Client: How does an antibody grip a surface crowded with charges of both signs? My target is an anti-sigma factor antagonist from Alphaproteobacteria.

Target: MGIQAVQHAVSERQGVTIVALQGDIDLECSIEARRLLLGAVEGSDRIVVDLSGVTLLDSSGVASLLEAFQAARRDGKPFVLAAVGDQAYRVLRLARLDSVFDMAGTVEAGIRQARQA

Starting Fv: VH: QVQLQQSGAELVRAGSSVKMSCKASGYDYDFPIFNWVKQRPGQGLEWIGYIILESDLVSYNEKFKGKTTLTVDRSSSTAYMQLRSLTSEDAAVYFCARLAREERDGEDLYTVSWGQGTTLTVSS VL: DIQMTQTTSSLSASLGDRVTISCRASQDIRNRLNWYQQKPDGTVKLLIYYASKLQSGVPSRFSGSGSGTDYSLTISNLEHEDIATYFCQQTLFKRRTFGGGTKLEIK

In silico complex, binder last:
């Protein structure tokens, strides 16, 4: 049995919404992850996605992030991936998305970047 | 198609609180957002705030921050709005409206479904 | 907050007419604009989203246009059922705002 809710926390700091994801972001939780990310983009002026707790990011997780990024970009909203771990970075790089996403090494840097955009 | 059923009319004494509900039924959509809107007699629509079902992220119109509390119950797809310290200025019809987005046949569908409204009367 | 202005508060027209209702935003809202119809009995429904996209089930005589700060709702071939108040709403910024409404009457 593998019904997986995405582990997450949502907070706001300095006018930036922070969506922290944890664990595996894969096909089993991708529907919930997509809903969470798109809802955050709709409901926020500036978004940081904290990936520090993500242990696995597969193609479905990448698709969720990309769709949320595209929604944010359409509205002119900053969307920054923060604290991307080695596995997730390799997946993004192989998909040639490492130059598409705005990235920051830490959540704090991501917040500064989202505020300056 | 999502249908919204709001709780019935309320008559409440000034100074007290009221909690009204908005229950959604029908098929699920992506990121459902429950908006609340106030309309005083003969007046236009005034946005109170919203709450996002998936994340409990809340946004308030500054005018309503100390007046209202928005919550959701995911298990029943029901949004709640509590109004406190009621005065005659709070007498109005209160609408909920659910925003949903769904991709269907390669096309993004954006919908806003409105509830029938809940009339609040405040007695002195 | 973003101010949404509908300068015409009421409008009188004849059956079969074509009318245009204007809505102005205090800053660019990137076509994130909805039009709502409120019937005299108080019921509200979405007509147009993203400035120009027609909601399913809404008659094609309704259309939306505009960009940036200036938007319009056009109703062609007016019918009795179009007696209503029409509101615009910006949905770009977190803090949503409505226009003041335009009441349409049939003379």
């Amino acid at each position: 049995m593998g019904i997986q809710a995405v582990q997450h926390a949502v907070s706001e700091r300095q006018g930036v919404t922070i969506v922290a994801l944890q664990g595996d972001i894969d096909l089993e939780c991708s529907i919930e992850a997509r809903r969470l990310l798109l809802g955050a983009v709709e409901g926020s002026d500036r978004i940081v996605v904290d990936l520090s707790g993500v242990t696995l990011l597969d193609s479905s997780g990448v698709a969720s992030l990309l769709e949320a990024f595209q929604a944010a970009r359409r509205d002119g909203k900053p969307f920054v991936l923060a604290a991307v771990g080695d596995q997730a970075y390799r997946v993004l790089r192989l998909a040639r998305l490492d130059s598409v996403f705005d990235m920051a090494g830490t959540v704090e840097a991501g917040i500064r970047q989202a505020r300056q955009a | 198609q999502v249908q919204l059923q709001q709780s019935g009319a309320e008559l409440v004494r000034a100074g007290s609180s009221v909690k009204m509900s908005c229950k959604a039924s029908g098929y699920d959509y992506d990121f459902p957002i429950f908006n609340w809107v106030k309309q005083r007699p003969g007046q236009g629509l005034e946005w109170i705030g919203y709450i996002i079902l998936e994340s409990d992220l809340v946004s308030y119109n500054e005018k309503f921050k100390g007046k209202t509390t928005l919550t959701v119950d995911r298990s029943s797809s029901t949004a709640y709005m509590q109004l406190r310290s009621l005065t005659s200025e709070d007498a109005a019809v209160y609408f909920c409206a659910r925003l949903a987005r769904e991709e269907r046949d390669g096309e993004d569908l954006y919908t806003v479904s409105w509830g029938q409204g809940t009339t609040l009367t405040v007695s002195s | 907050d973003i101010q949404m202005t509908q300068t015409t508060s009421s409008l009188s027209a004849s059956l079969g007419d074509r009318v245009t209702i204007s809505c102005r935003a205090s800053q660019d809202i990137r076509n994130r604009l909805n039009w709502y119809q409120q019937k005299p009995d108080g019921t509200v429904k979405l007509l147009i989203y993203y400035a120009s996209k027609l909601q399913s089930g809404v008659p094609s005589r309704f259309s939306g246009s505009g960009s940036g700060t200036d938007y319009s709702l056009t109703i062609s071939n007016l019918e009795h059922e179009d007696i209503a108040t029409y509101f615009c709403q910006q949905t770009l910024f977190k803090r949503r705002t409505f226009g003041g409404g335009t009441k349409l009457e049939i003379k």

Consultant: It has to pair with acidic and basic side chains while covering the nonpolar patches between them. All structures and outcomes here are model predictions, untested by experiment. H: and L: mark the antibody's heavy and light chains, each numbered sequentially, and target residues have no prefix. The parent is the best design so far.

Client: Could H:I52L, in CDR-H2, boost affinity?

Consultant: No, predicted binding stays about level. Isoleucine grazes Gly39 and Gly43, while leucine rests against Gly39. Shifting the branch point brings no clear gain, so we keep the starting design.

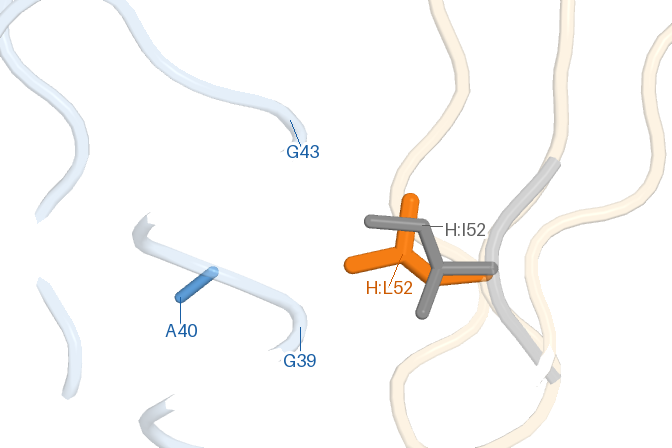
H:I52L near Gly39, Ala40 and Gly43, with the old side chain gray, the new one orange and target residues blue. Dashes in these pictures mark polar contacts in a single prediction; a bond that most other predictions lack is treated as absent in the text.

Client: Does the H:R101Q mutant bind more tightly than the parent?

Consultant: No, far less tightly, by prediction. H:Arg101 in CDR-H3 lies near the target's Arg74, so removing its charge might seem helpful. Yet the glutamine mutant cannot be placed reliably on the target. The parent's contacts don't explain this, and the arginine stays.

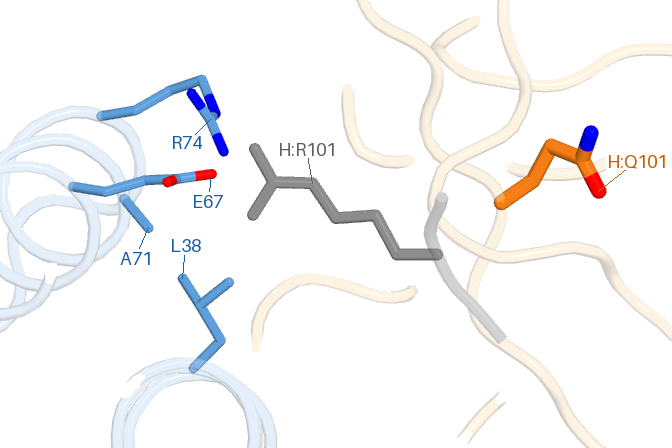
H:R101Q laid onto the parent's pose, with Leu38, Glu67, Ala71 and Arg74.

Client: True or false: H:P32V changes binding very little.

Consultant: False; predicted binding improves. Neither residue at this CDR-H1 position holds a steady target contact. Elsewhere, L:Lys94 settles against Ser44, while H:Glu54 loses its packing and salt bridge with Arg35. Replacing proline's rigid ring may let the loop sit better, though that is an inference. This mutant becomes the parent.

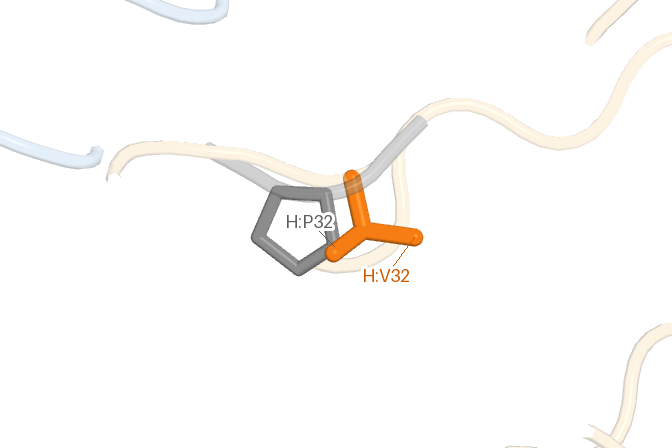
H:P32V, with no target residue close enough to draw.

Client: In which direction does H:E54L+L:R96Q push binding?

Consultant: Sharply downward in the model, which finds no dependable pose. In the parent, H:Glu54 only brushes His8 and Leu36, whereas L:Arg96 in CDR-L3 forms a salt bridge with Glu42. Neutral glutamine cannot replace that charge pair, making it the likelier culprit, but the swaps come together. We take neither.

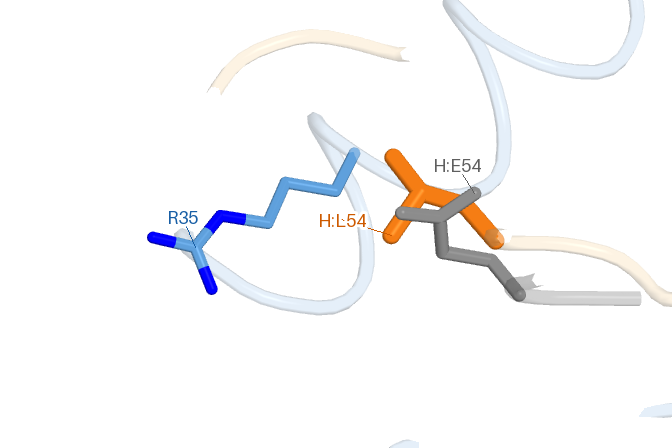
H:E54L beside Arg35.

Client: Could H:Y50T+H:E103Y strengthen binding?

Consultant: Yes, it likely does. H:Tyr50 lies against Gly43 and hydrogen-bonds to its backbone, contacts that the shorter threonine gives up. In CDR-H3, H:Glu103 hardly reaches Arg34, but tyrosine makes a backbone hydrogen bond with it and packs against Leu38. L:Leu92 also gains a backbone hydrogen bond with Lys77, and L:Arg96 bonds to the backbone of Glu42, while L:Lys94 leaves Ser44. An aromatic ring plausibly suits the nonpolar Leu38, though neither swap can claim the credit alone. Both carry forward.

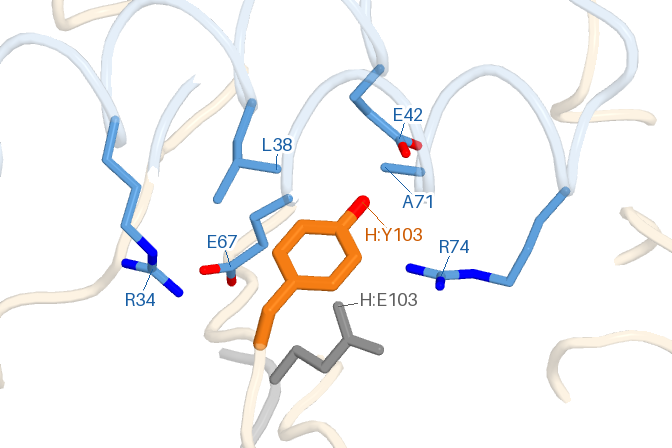
H:E103Y among Arg34, Leu38, Glu42, Glu67, Ala71 and Arg74.

Client: Does L:R30N+L:F93M bind more tightly than this new parent?

Consultant: No, it is predicted to bind much less tightly. L:Arg30 in CDR-L1 hydrogen-bonds to the backbones of Arg74 and Asp75 and lies against Asp75. Asparagine retains only the Arg74 bond. Methionine packs on Asp45, which L:Phe93 merely skims, but Glu42 loses its salt bridge with L:Arg32 and its backbone bond with L:Arg96. The light chain's polar network seems to loosen, so the parent stands.

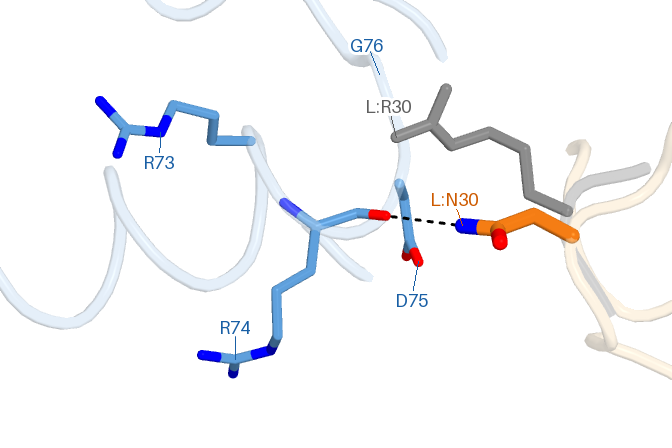
L:R30N alongside Arg73, Arg74, Asp75 and Gly76.

Client: True or false: H:S59R makes little difference.

Consultant: False; modelled binding deteriorates. Serine in CDR-H2 scarcely meets Gly43. Arginine reaches a salt bridge with Glu12 and hydrogen-bonds to Thr17, Ser44 and the Gly43 backbone, and H:Ile52 and H:Glu54 gain packing. However, H:Ser55 leaves Val10, and the L:Arg32 bridge to Glu42 breaks. The new contacts may not repay those losses, and serine stays.

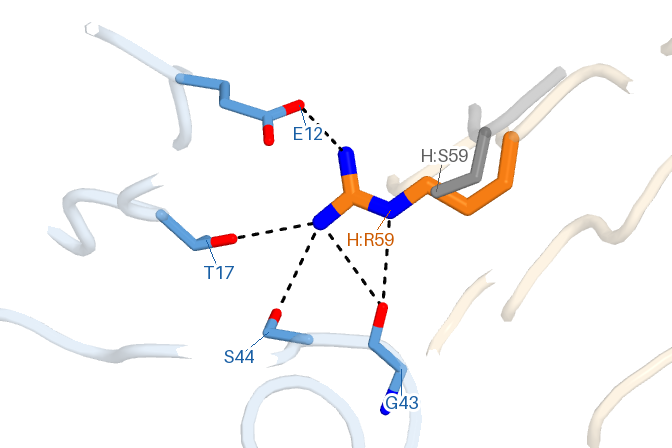
H:S59R with Glu12, Thr17, Gly43 and Ser44.

Client: Which way does L:R96I move binding?

Consultant: Downward, the model says. Arginine holds Glu42 by both side chain and backbone, while isoleucine makes no lasting contact. L:Arg32 loses Glu42 too, picking up the Arg74 backbone, and L:Leu92 loses its bond with Lys77. A nonpolar side chain presumably leaves the carboxylate short of partners, so we keep arginine.

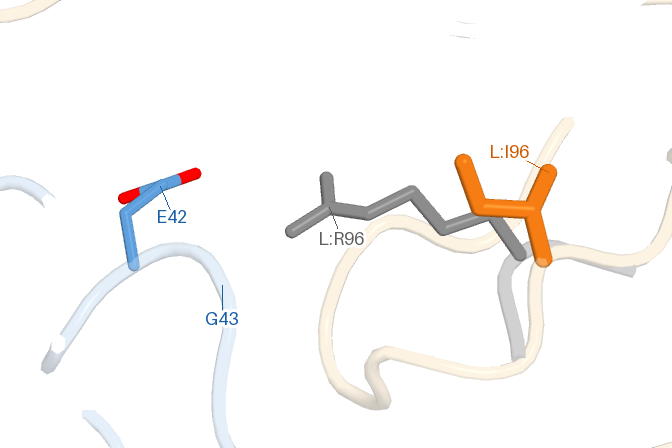
L:R96I next to Glu42 and Gly43.

Client: Could H:Y29F raise affinity?

Consultant: No, it likely stays much the same. Either ring at this CDR-H1 position only grazes Arg35, suggesting that the hydroxyl does little at the interface. The parent is unchanged.

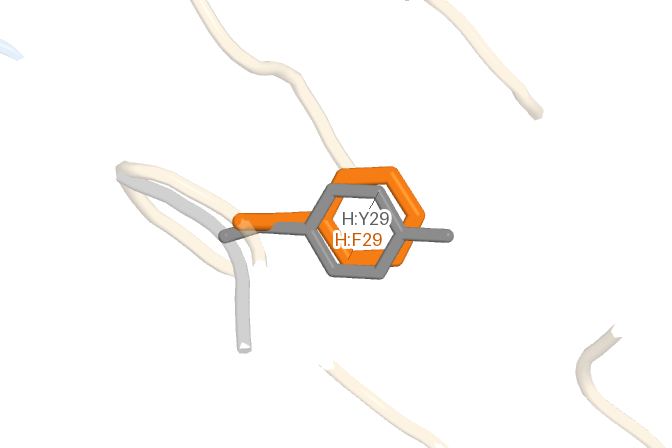
H:Y29F, with no target residue near enough to show.

Client: Does the H:L53R mutant hold on more tightly?

Consultant: Yes, more tightly in the prediction. Neither leucine nor arginine makes steady contact from this CDR-H2 position. Nearby, though, H:Asp28 gains a salt bridge with Arg35, H:Ile52 packs against Gly39, and H:Glu54 against Arg35. The benefit looks indirect, perhaps through repositioned loops. This is now the parent.

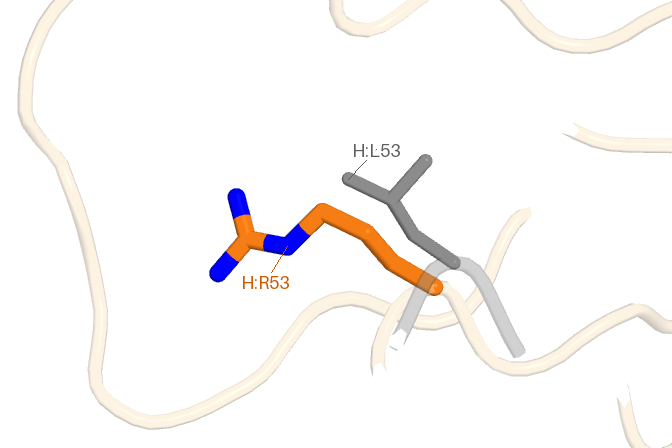
H:L53R, with no target residue within drawing range.

Client: True or false: H:L99Y+L:R96K leaves binding nearly unchanged.

Consultant: False; computed binding weakens. H:Leu99 in CDR-H3 lightly touches Glu42, and tyrosine has no stable contact. Lysine keeps L:Arg96's hydrogen bond to the Glu42 backbone but loses the salt bridge, while L:Lys94 regains Ser44. Arginine's broad guanidinium group may be needed to reach both parts of Glu42, though the tyrosine could share the blame. Neither swap is kept.

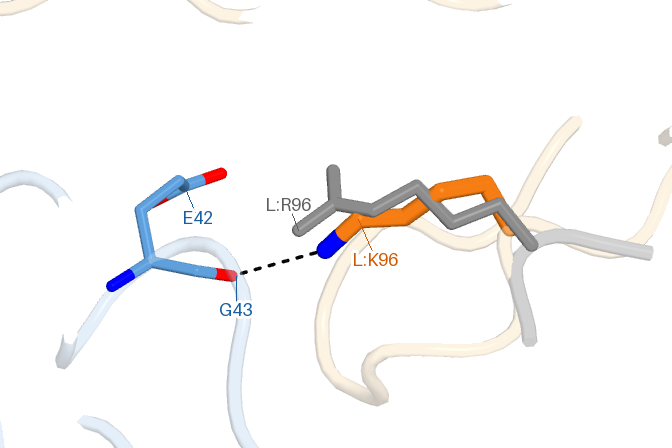
L:R96K near Glu42 and Gly43.

Client: Where does H:L57Y+L:L92E take binding?

Consultant: Far downward, by prediction. H:Leu57 covers Val10 and Thr17 on the target's strands; tyrosine keeps Val10 and trades Thr17 for a hydrogen bond with Glu12. L:Leu92 packs against Asp75 and makes a backbone bond with Lys77, whereas glutamate just brushes Asp45. L:Arg30 and H:Ser55 also lose contacts, and H:Arg53 nears the like-charged Arg35, although H:Arg101 gains Asp75 and H:Tyr103 gains Arg74. An acid between two aspartates is a plausible problem, but its effect isn't isolated. Both leucines stay.

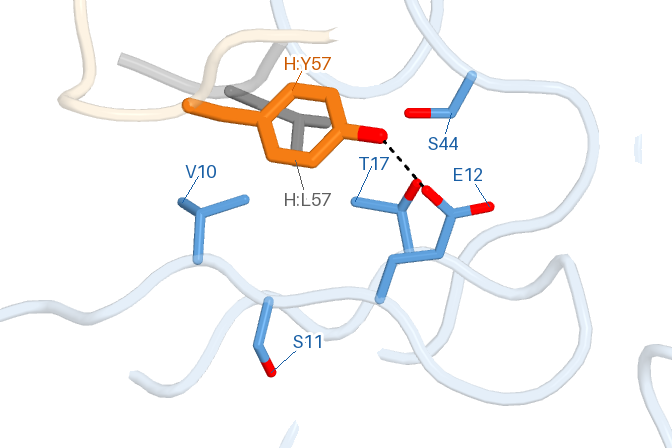
H:L57Y with Val10, Ser11, Glu12, Thr17 and Ser44.

Client: Could H:F31Y+L:R32T improve affinity?

Consultant: No, it likely reduces it greatly. Tyrosine preserves H:Phe31's packing on Leu38, Gly39 and Glu42 and adds a hydrogen bond to Glu42. But L:Arg32 bridges both Glu42 and Asp75, despite nearby Lys77, and threonine barely reaches Asp75. H:Tyr103 also slips off Ala71. The lost salt bridges are the likelier cause, though the pairing leaves that open. We keep the parent.

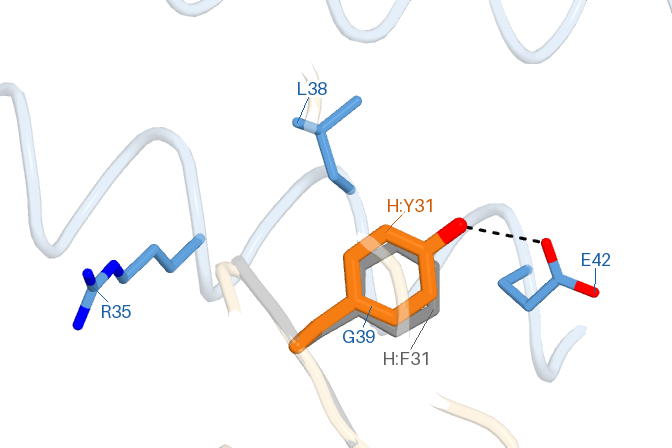
H:F31Y against Arg35, Leu38, Gly39 and Glu42.

Client: Does L:T91V bind more tightly?

Consultant: No, about as tightly in the model. These similarly shaped residues both just skim Glu42 from CDR-L3. L:Arg32 is no longer close to Lys77, but without evident benefit, so threonine stays.

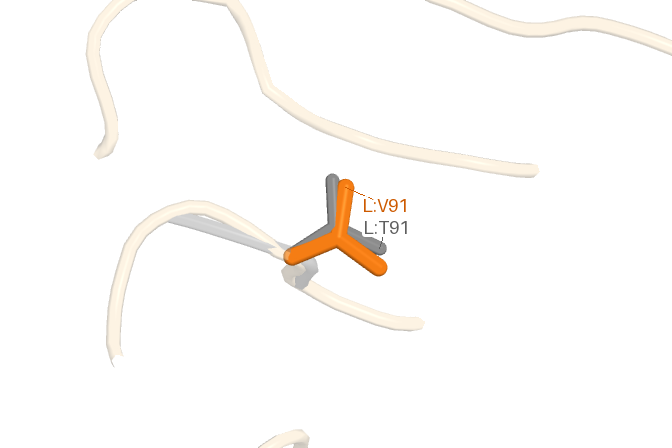
L:T91V, with no target residue close enough to appear.

Client: True or false: H:I33A has little effect.

Consultant: False; predicted binding falls steeply. Isoleucine in CDR-H1 packs against Glu42, and alanine loses that contact. H:Phe31 also comes away from Leu38, Gly39 and Glu42, while H:Tyr29 moves onto the target's Ile31 and Arg34, and H:Ile52 onto Gly43. Isoleucine's bulk probably helps seat the whole loop, and we retain it.

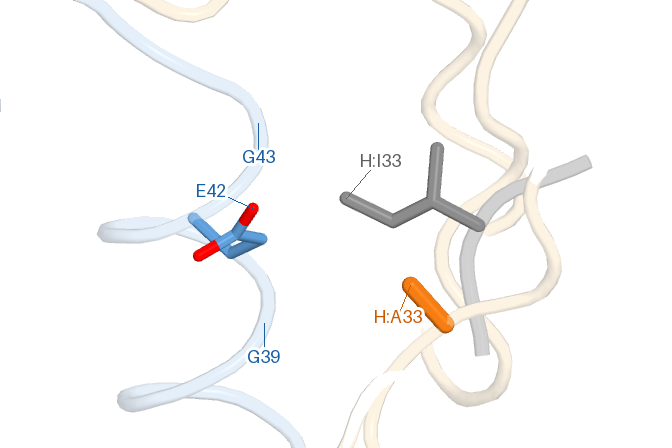
H:I33A near Gly39, Glu42 and Gly43.

Client: Which design comes out best overall?

Consultant: The one carrying H:P32V+H:Y50T+H:E103Y+H:L53R. It is predicted to bind far better than the start, with a confidently modelled interface.

Final Fv: VH: QVQLQQSGAELVRAGSSVKMSCKASGYDYDFVIFNWVKQRPGQGLEWIGTIIRESDLVSYNEKFKGKTTLTVDRSSSTAYMQLRSLTSEDAAVYFCARLAREYRDGEDLYTVSWGQGTTLTVSS VL: DIQMTQTTSSLSASLGDRVTISCRASQDIRNRLNWYQQKPDGTVKLLIYYASKLQSGVPSRFSGSGSGTDYSLTISNLEHEDIATYFCQQTLFKRRTFGGGTKLEIK

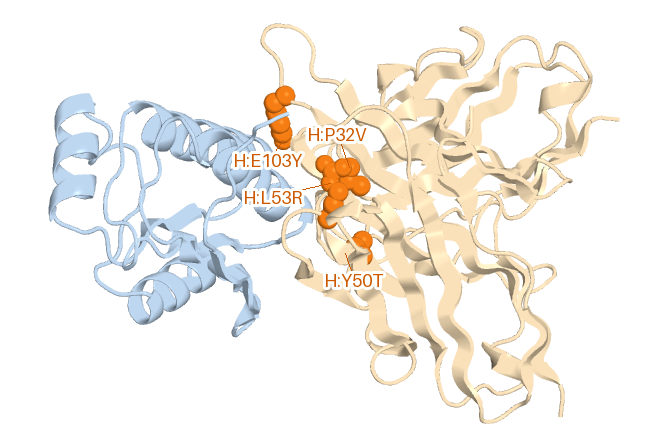
The final complex, with the target pale blue, the binder pale orange and the changed side chains as orange spheres.

Client: So what does this target want from a binder?

Consultant: The predictions favor arginines around Glu42 and Asp75. L:Arg32 bridges both, L:Arg96 holds Glu42 by side chain and backbone, H:Arg101 also pairs with Glu42 in the final model, and L:Arg30 bonds to the Arg74 and Asp75 backbones. Elsewhere, H:Asp28 and H:Asp30 meet Arg35, with H:Asp30 also reaching Arg34, and L:Lys94 pairs with Glu12.

Between the charges, they favor bulky packing: H:Phe31 and H:Ile33 over the helix running through Leu38, Gly39 and Glu42, H:Tyr103 on Leu38 and Ala71, H:Leu57 on Val10 and Thr17, and L:Leu92 on Asp75. H:Val32 and H:Arg53 appear to help without steady contacts of their own.

They argue against shrinking H:Ile33, neutralizing H:Arg101 or L:Arg96, and adding contacts at the expense of the Glu42 network. Replacing L:Arg30 or L:Arg32, or making L:Leu92 acidic, also looks risky, though that evidence comes only from paired swaps.